The target is a DUF930 domain-containing protein from Hyphomicrobiales.

Target sequence: MVKPSRMLSERVLDDPRSKNARKELSALAPADQVEQLCNLEAMAQVGAWSKELLPDRVVAYAMADTKMVGNDFSADGAALHSQRVWYQLKFKCELSPDHKKVAAFEFMVGEPIPKEDWGEHSLPDENGSLD

Starting minibinder: LAEIVRSLKAEFERLKREKKMVREELARKGEPDEELERRIEELKEKMRETVTKILGYRSRSLYKLGHEIHDIVNQ

A model of the two together, with the target as the first chain:
Amino acid sequence: MVKPSRMLSERVLDDPRSKNARKELSALAPADQVEQLCNLEAMAQVGAWSKELLPDRVVAYAMADTKMVGNDFSADGAALHSQRVWYQLKFKCELSPDHKKVAAFEFMVGEPIPKEDWGEHSLPDENGSLD
Amino acid sequence: LAEIVRSLKAEFERLKREKKMVREELARKGEPDEELERRIEELKEKMRETVTKILGYRSRSLYKLGHEIHDIVNQ
Repeated sequence: MVKPSRMLSERVLDDPRSKNARKELSALAPADQVEQLCNLEAMAQVGAWSKELLPDRVVAYAMADTKMVGNDFSADGAALHSQRVWYQLKFKCELSPDHKKVAAFEFMVGEPIPKEDWGEHSLPDENGSLD
Repeated sequence: LAEIVRSLKAEFERLKREKKMVREELARKGEPDEELERRIEELKEKMRETVTKILGYRSRSLYKLGHEIHDIVNQ
């Protein structure tokens, strides 16, 4: 597990380019807010850790159900999308008590998920390619 | 947005439960069953379509933010 010392999601959300994303995040149900905030942290942390990955999507529940215990959101079987490939991802996301910020984060990027297995994990094949 | 996402996640969970039930029936039967196997494949396809919708259309700001993250963090 990689455990960064600095959280990145608050900086990303504070950026002027994130104005609409902040509005959409606040409009989600509380459990979905936690999931999306943690996914944002995962994408930011993996992108900072890796020189080659450009994360743009996470399905936190792709290969295992997520778990929320107290302030700790865990995704032991997540999938991370970068450059048309889904990668195995595991993360643990500790939230502030009001659930508005990530207080601690750790992750592990696993192997690419073979394309023939994406169907079993409900992972899309066409992810924003028509933009 | 919240209602659409909640509805889609509820649909995904319904499909997952149905797929589990069909797989359990197939396992209990103890022999191949083309109809049950076909139903499982149909459910997998519907689940994948549902996740595609949940991840959002390119108009969702959280999706658009994904490709901006690198620039924001590394500026």

All structures and binding outcomes here are computed, not measured.

The first trial combines Lys9Ala and Phe12His in the binder's helix 1 with Tyr63His in helix 2. With these included, the binder is predicted to fall far behind the starting sequence, which remains the working design. Ala9 loses lysine's salt bridges to target Asp32 and Glu35, and His12 keeps target Tyr61 but loses Ser122. His63 still hydrogen bonds to target Arg57 and adds Asp56. The lost charge pairs are a plausible cause, but the three substitutions can't be separated.

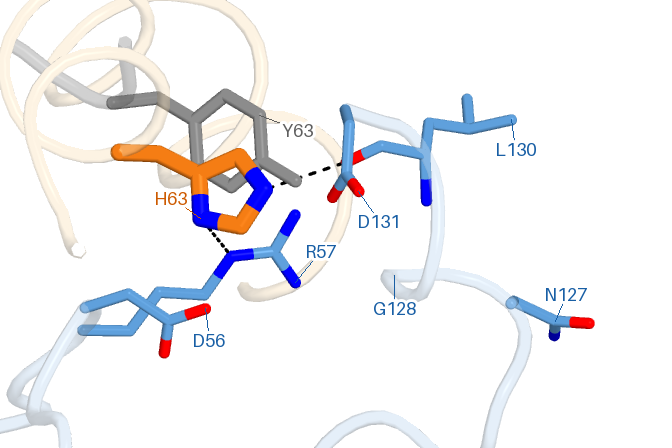
Tyr63His near target Asp56 and Arg57, with the old side chain gray, the new one orange and target residues blue. Here and below, any dashes link polar atoms that lie close in one sampled model; the text goes by what most predictions agree on, which may be fewer bonds.

Ile69Arg, in helix 2, is predicted to be affinity-neutral and is not kept. Isoleucine sits against a hydrophobic patch of target Val12, Leu40, Met43 and Ala44. Arginine retains only Val12 of these, but forms a salt bridge with target Asp15 and hydrogen bonds to Ser18 and the Arg17 backbone. These polar contacts may offset both the lost packing and the nearby positive charge of Arg17.

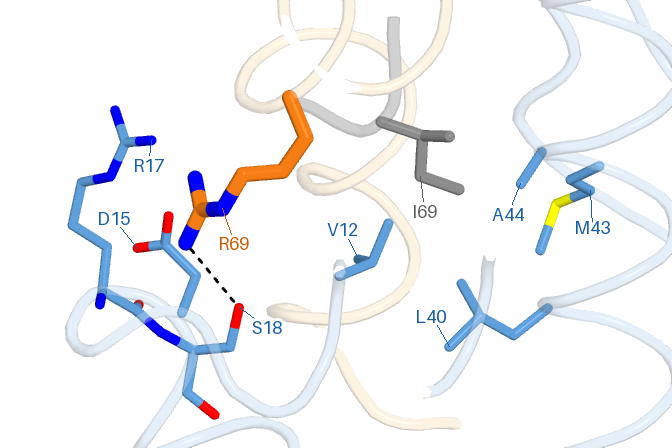
Ile69Arg among target Val12, Asp15, Arg17, Ser18, Leu40 and Met43.

For Val5Gln and Phe12Met in helix 1 plus Leu65Thr in helix 2, the computed verdict is strongly destabilizing for binding. In the working design, binder Val5 touches target Leu28, Phe12 lies against target Tyr61 and Ser122, and Leu65 covers target Val12, Ser18 and Ala21. The variant can't be placed reliably, so its contacts are unknown, and disturbing any of these nonpolar side chains could be responsible.

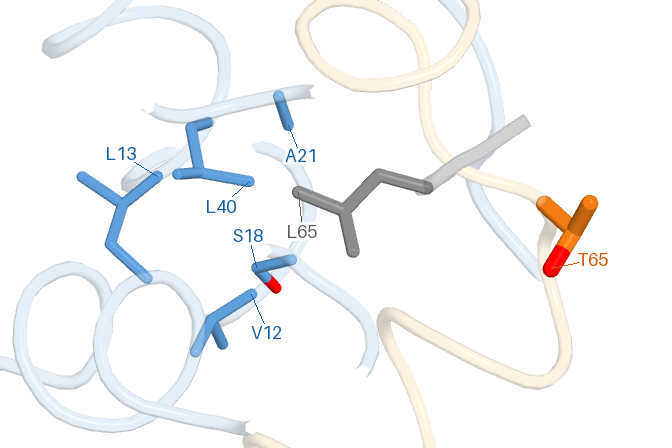
Leu65Thr overlaid on the earlier pose, near target Val12, Ser18 and Ala21.

With Leu65Asn alone, the binder is expected to underperform the working design by a wide margin. Again no dependable binding mode emerges, and here a single substitution is enough to cause that. My inference is that leucine's contact with target Val12, Ser18 and Ala21 helps seat helix 2, whereas an amide would have to shed water there without finding good partners.

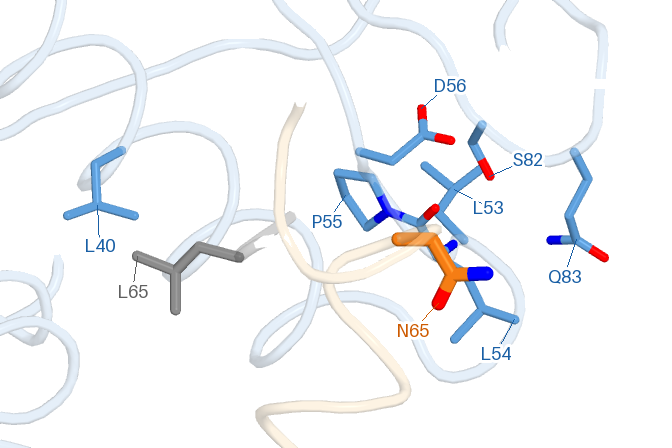
Leu65Asn overlaid on the earlier pose, with target Leu40, Leu54, Pro55 and Asp56.

Leu55Ser, in helix 2, is modelled as affinity-reducing. Leucine rests on target Val59 and Pro124, while serine leaves both and hydrogen bonds to target Arg57. With such a short side chain, the new bond apparently doesn't repay the lost contact.

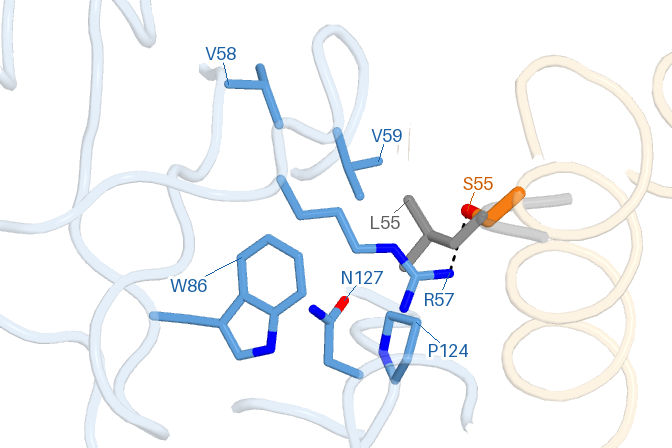
Leu55Ser beside target Arg57, Val59 and Pro124.

Next come Arg23Leu in helix 1 and Lys44Ser and His70Trp in helix 2, and the predicted verdict is a large loss of binding. Binder Arg23 and Lys44 both form salt bridges with target Glu120, which neither replacement can do. Binder His70 lies against target Leu54, where tryptophan may be too bulky. Both explanations are tentative, since the variant has no trustworthy placement.

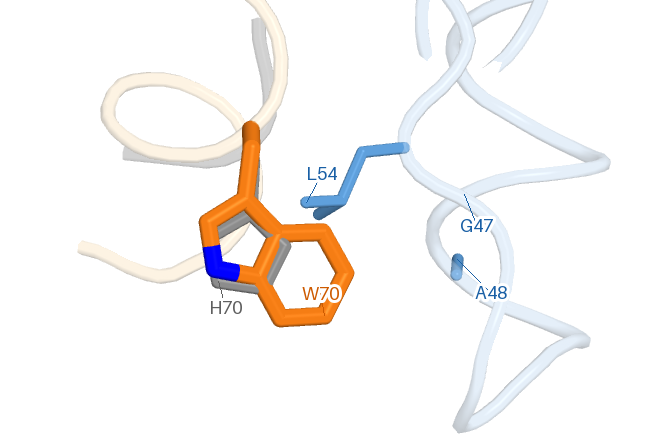
His70Trp with target Gly47, Ala48 and Leu54.

As long as it carries Leu55Lys, the binder is predicted to trail the working design badly. There is no reliable complex to inspect, but lysine would bring a charge to where leucine meets the nonpolar target residues Val59 and Pro124, with the positive Arg57 nearby. That could be why it fares worse than neutral serine.

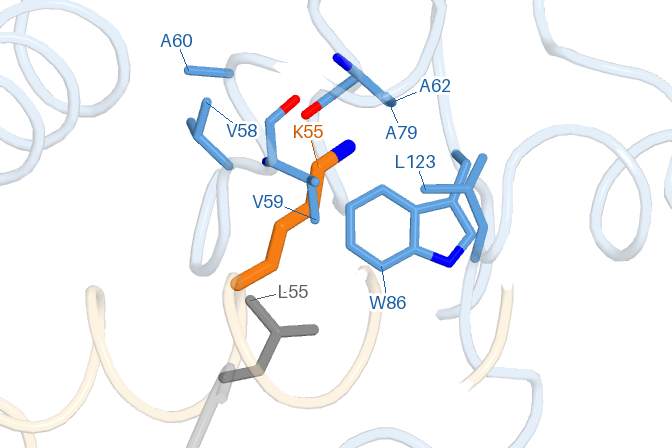
Leu55Lys overlaid on the earlier pose, near target Val58, Val59, Trp86 and Leu123.

Arg58Gln, in helix 2, is predicted to be affinity-enhancing and becomes part of the working design. Arginine merely leans on target Asp131, whereas glutamine tucks against target Leu28 and Gln36 and hydrogen bonds to Glu35 and Gln36. An amide can both donate and accept hydrogen bonds, which probably suits these partners. Nearby, binder Ser59 gains a bond to target Gln36 and binder Leu62 reaches target Leu40, although a few packing contacts elsewhere disappear.

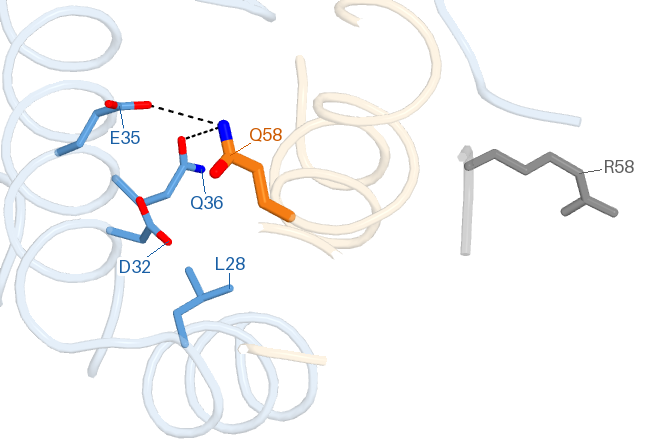
Arg58Gln with target Leu28, Asp32, Glu35 and Gln36, the old binder overlaid on the new pose.

For Lys19Arg in helix 1 with Leu55Gln and Val73Ile in helix 2, the computed verdict is stabilizing for binding, and all three are carried forward. Arg19 keeps the salt bridge to target Glu120 and adds a hydrogen bond to its backbone. Ile73 extends valine's contact with target Leu8 to Ala44 and Ala48. Gln55 trades packing against target Val59 and Pro124 for a hydrogen bond to Arg57. Serine makes the same trade and loses, so either glutamine's length helps or the other substitutions cover its cost.

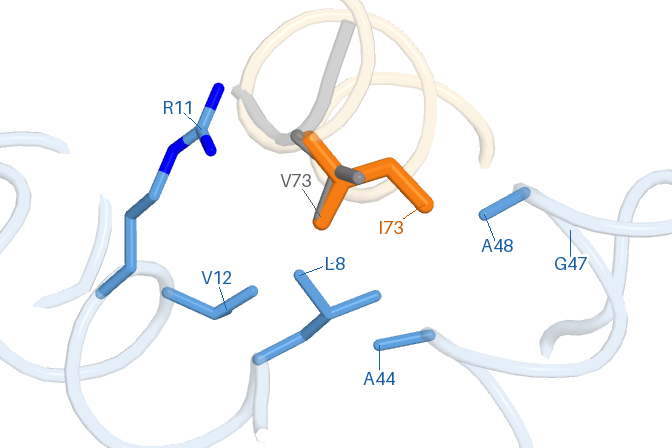
Val73Ile among target Leu8, Arg11, Ala44 and Ala48.

With Leu62Glu in helix 2, predicted binding tracks the working design closely, so leucine stays. Glutamate loses target Ala21 but still touches Leu40 and Met43, and it hydrogen bonds to target Gln36. Its methylene groups seem to do part of leucine's job while the carboxylate finds a polar partner.

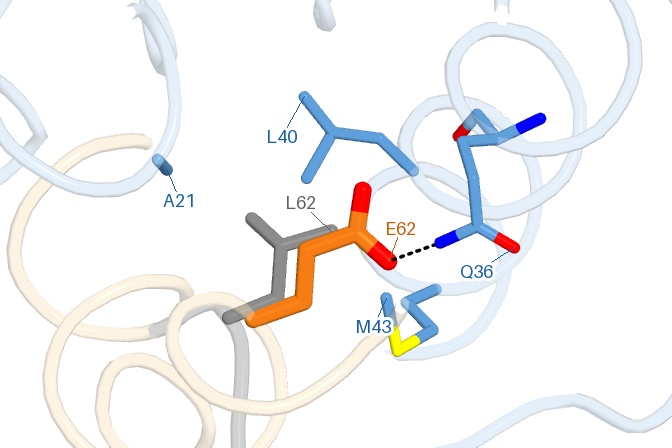
Leu62Glu with target Ala21, Gln36, Leu40 and Met43.

Lys9Arg in helix 1, with Val51Tyr and Gln58His in helix 2, is modelled as sharply affinity-reducing. No convincing complex is found, leaving only the old contacts to reason from. Arg9 preserves the charge that pairs with target Asp32 and Glu35. Tyr51 could crowd valine's site against target Val59, Ser122 and Pro124, and His58 may not reproduce glutamine's bonds to target Glu35 and Gln36. None can be blamed individually.

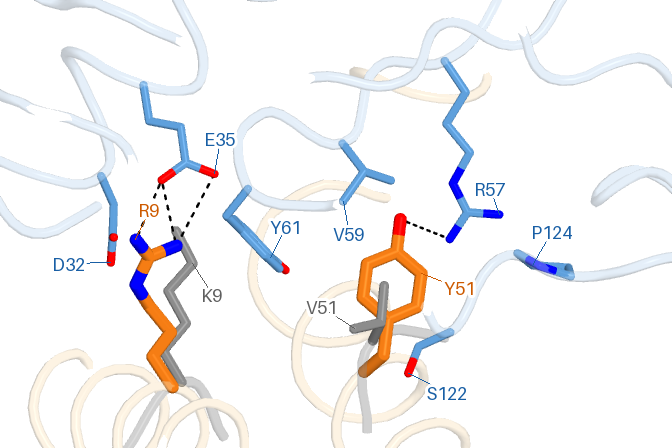
Val51Tyr and Lys9Arg with target Asp32, Glu35, Val59, Ser122 and Pro124.

For Tyr63Lys, the predicted verdict is neutral for binding, and tyrosine is retained. The ring contacts target Asp56, Arg57 and Leu130. Lysine keeps only Arg57, placing like charges together, and binder Gln55 loses its bond to that arginine. The contacts don't explain why this costs so little.

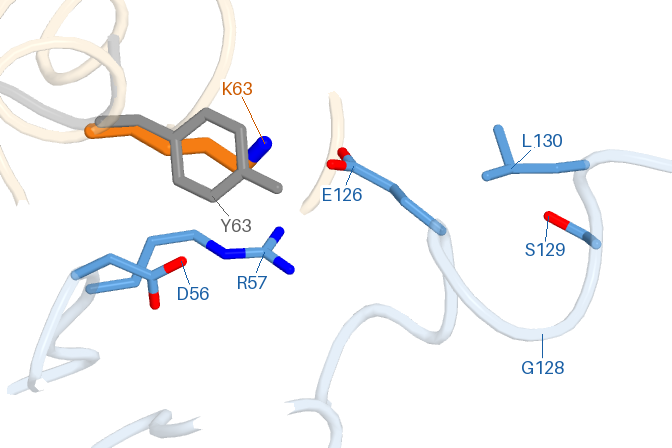
Tyr63Lys beside target Asp56, Arg57 and Leu130.

With Gln55Asn, Ser61Ile and Leu65Arg, all in helix 2, the binder is expected to fall far short of the working design. Asn55 touches target Arg57 without hydrogen bonding to it. Ile61 lies against target Glu24, giving up serine's hydrogen bonds there and its contact with Asn20 and Ala21. Arg65 finds no lasting partner, where leucine rests on target Arg17 and Ser18. Position 65 is a suspect given Leu65Asn, but all three substitutions remove something.

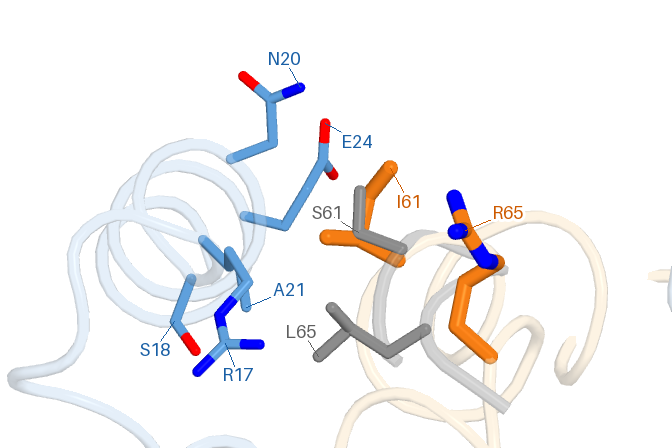
Ser61Ile and Leu65Arg near target Arg17, Ser18, Asn20, Ala21 and Glu24.

Glu18Met in helix 1, with Arg48Gln and Arg60Gly in helix 2, is predicted to lower affinity. Binder position 18 has no consistent target contact before or after. Gln48 keeps arginine's contacts with target Ser122 and Leu123, including the bond to the Leu123 backbone, but loses Trp118. Gly60 replaces a side chain that only grazes the target, and its backbone bonds to target Glu24. The cost could come from lost packing or a more flexible helix, and this trial can't distinguish them.

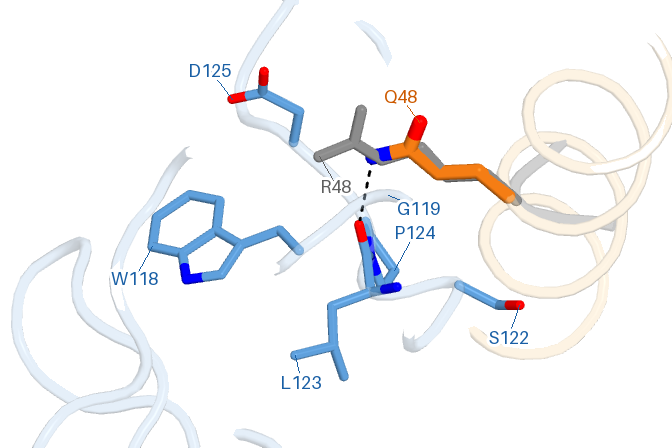
Arg48Gln with target Trp118, Ser122 and Leu123.

For the reversion Ile73Val, the computed verdict is neutral for binding, and Ile73 stays. Valine keeps target Leu8 while losing Ala44, Ala48 and a backbone hydrogen bond to Arg11. Those extra contacts appear to be worth little, so the earlier three-way gain more likely comes from Lys19Arg, Leu55Gln or both.

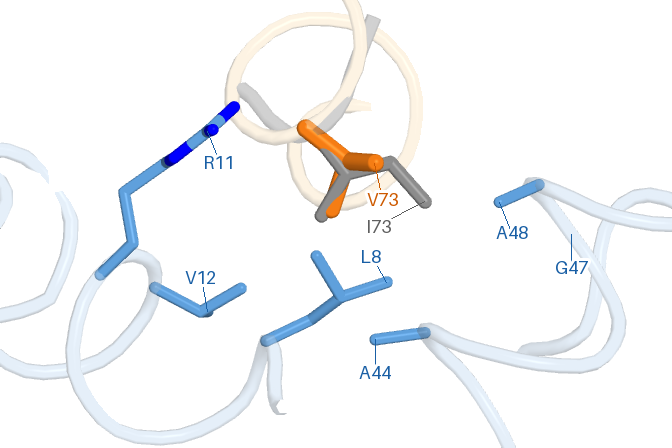
Ile73Val among target Leu8, Arg11, Ala44 and Ala48.

As long as Leu65Asp is included, predicted binding is far weaker than the working design's. Aspartate leaves leucine's site on target Arg17 and Ser18 and only brushes Asp56. The binder's N-terminal residues also lose contact with target Glu24, Ala27 and Leu28. That suggests the whole binder shifts, perhaps because a carboxylate is costly to bury where leucine sits.

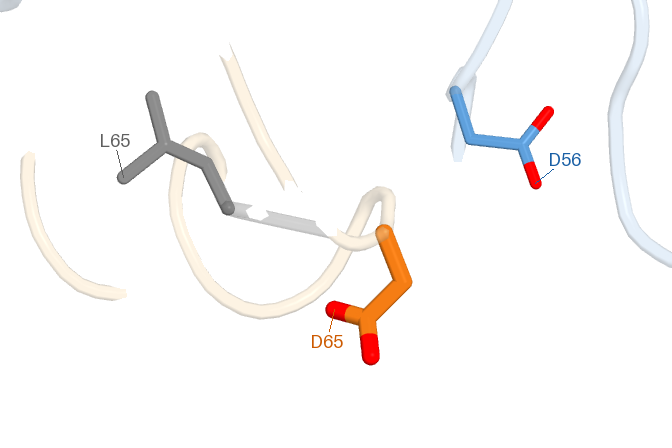
Leu65Asp with target Asp56, the old binder overlaid on the new pose.

Leu62Met is modelled as affinity-neutral and is not adopted. Like glutamate, methionine loses target Ala21 but holds on to Leu40 and Met43. The position seems to accept quite different side chains that can reach this hydrophobic surface.

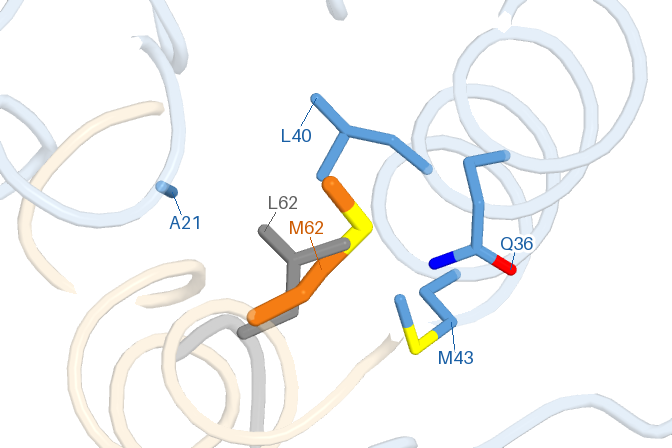
Leu62Met with target Ala21, Gln36, Leu40 and Met43.

For Ser59Gly, in helix 2, the predicted verdict is stabilizing for binding, and it joins the working design. Serine's hydrogen bond to target Gln36 goes, and glycine itself makes hardly any contact. However, the backbones of binder Arg60 and Leu62 now bond to target Glu24, while binder Ser61 gives up its side-chain bond there. Binder Leu62 also settles against target Gln36. Glycine's small size and backbone freedom may let this stretch fit more closely around the glutamate.

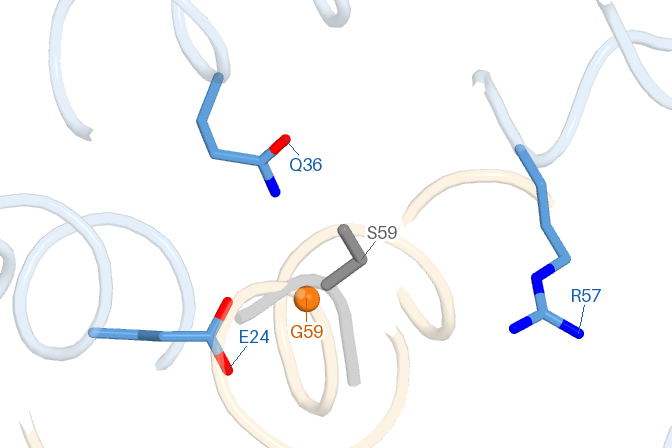
Ser59Gly near target Glu24, Gln36 and Arg57.

The best design overall carries Lys19Arg, Leu55Gln, Arg58Gln, Ser59Gly and Val73Ile. It has a confidently modelled interface and is predicted to bind far better than the start.

Final sequence: LAEIVRSLKAEFERLKRERKMVREELARKGEPDEELERRIEELKEKMRETVTKIQGYQGRSLYKLGHEIHDIINQ

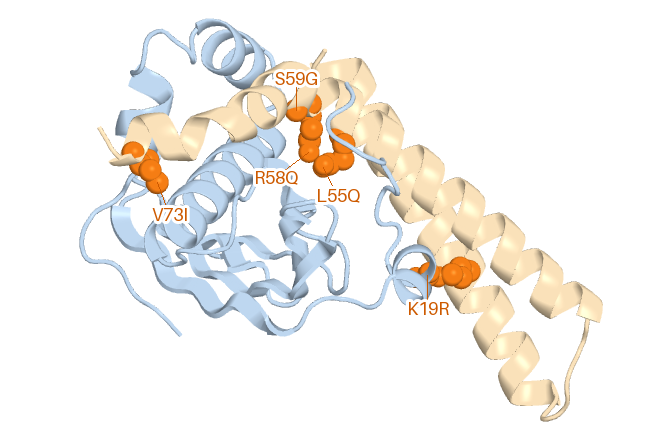
The whole final complex, with the target pale blue, the binder pale orange and side chains that differ from the start as orange spheres.

For this target, the predictions favor a binder with a close polar fit in the middle of helix 2. The clearest evidence is for glutamine at 58, bonding to target Glu35 and Gln36, and glycine at 59, with the following backbone engaging target Glu24. They also favor leucine at 65, although only polar or charged replacements are tested. At 55, leucine packs against target Val59 and Pro124, while glutamine bonds to target Arg57 and is supported only in combination.

Other preferences rest on modelled contacts and grouped substitutions. These are positive side chains at binder 9, facing target Asp32 and Glu35, and at binder 19 and 23, facing target Glu120. They also include binder Phe12, Arg48 and a compact Val51 around target Ser122. Binder positions 62, 63, 69 and 73 contact the target but each tolerates the single substitutions tried.

The predictions argue against asparagine or aspartate at 65 and serine or lysine at 55. Less directly, they also argue against stripping out the basic residues that face the target's acidic side chains.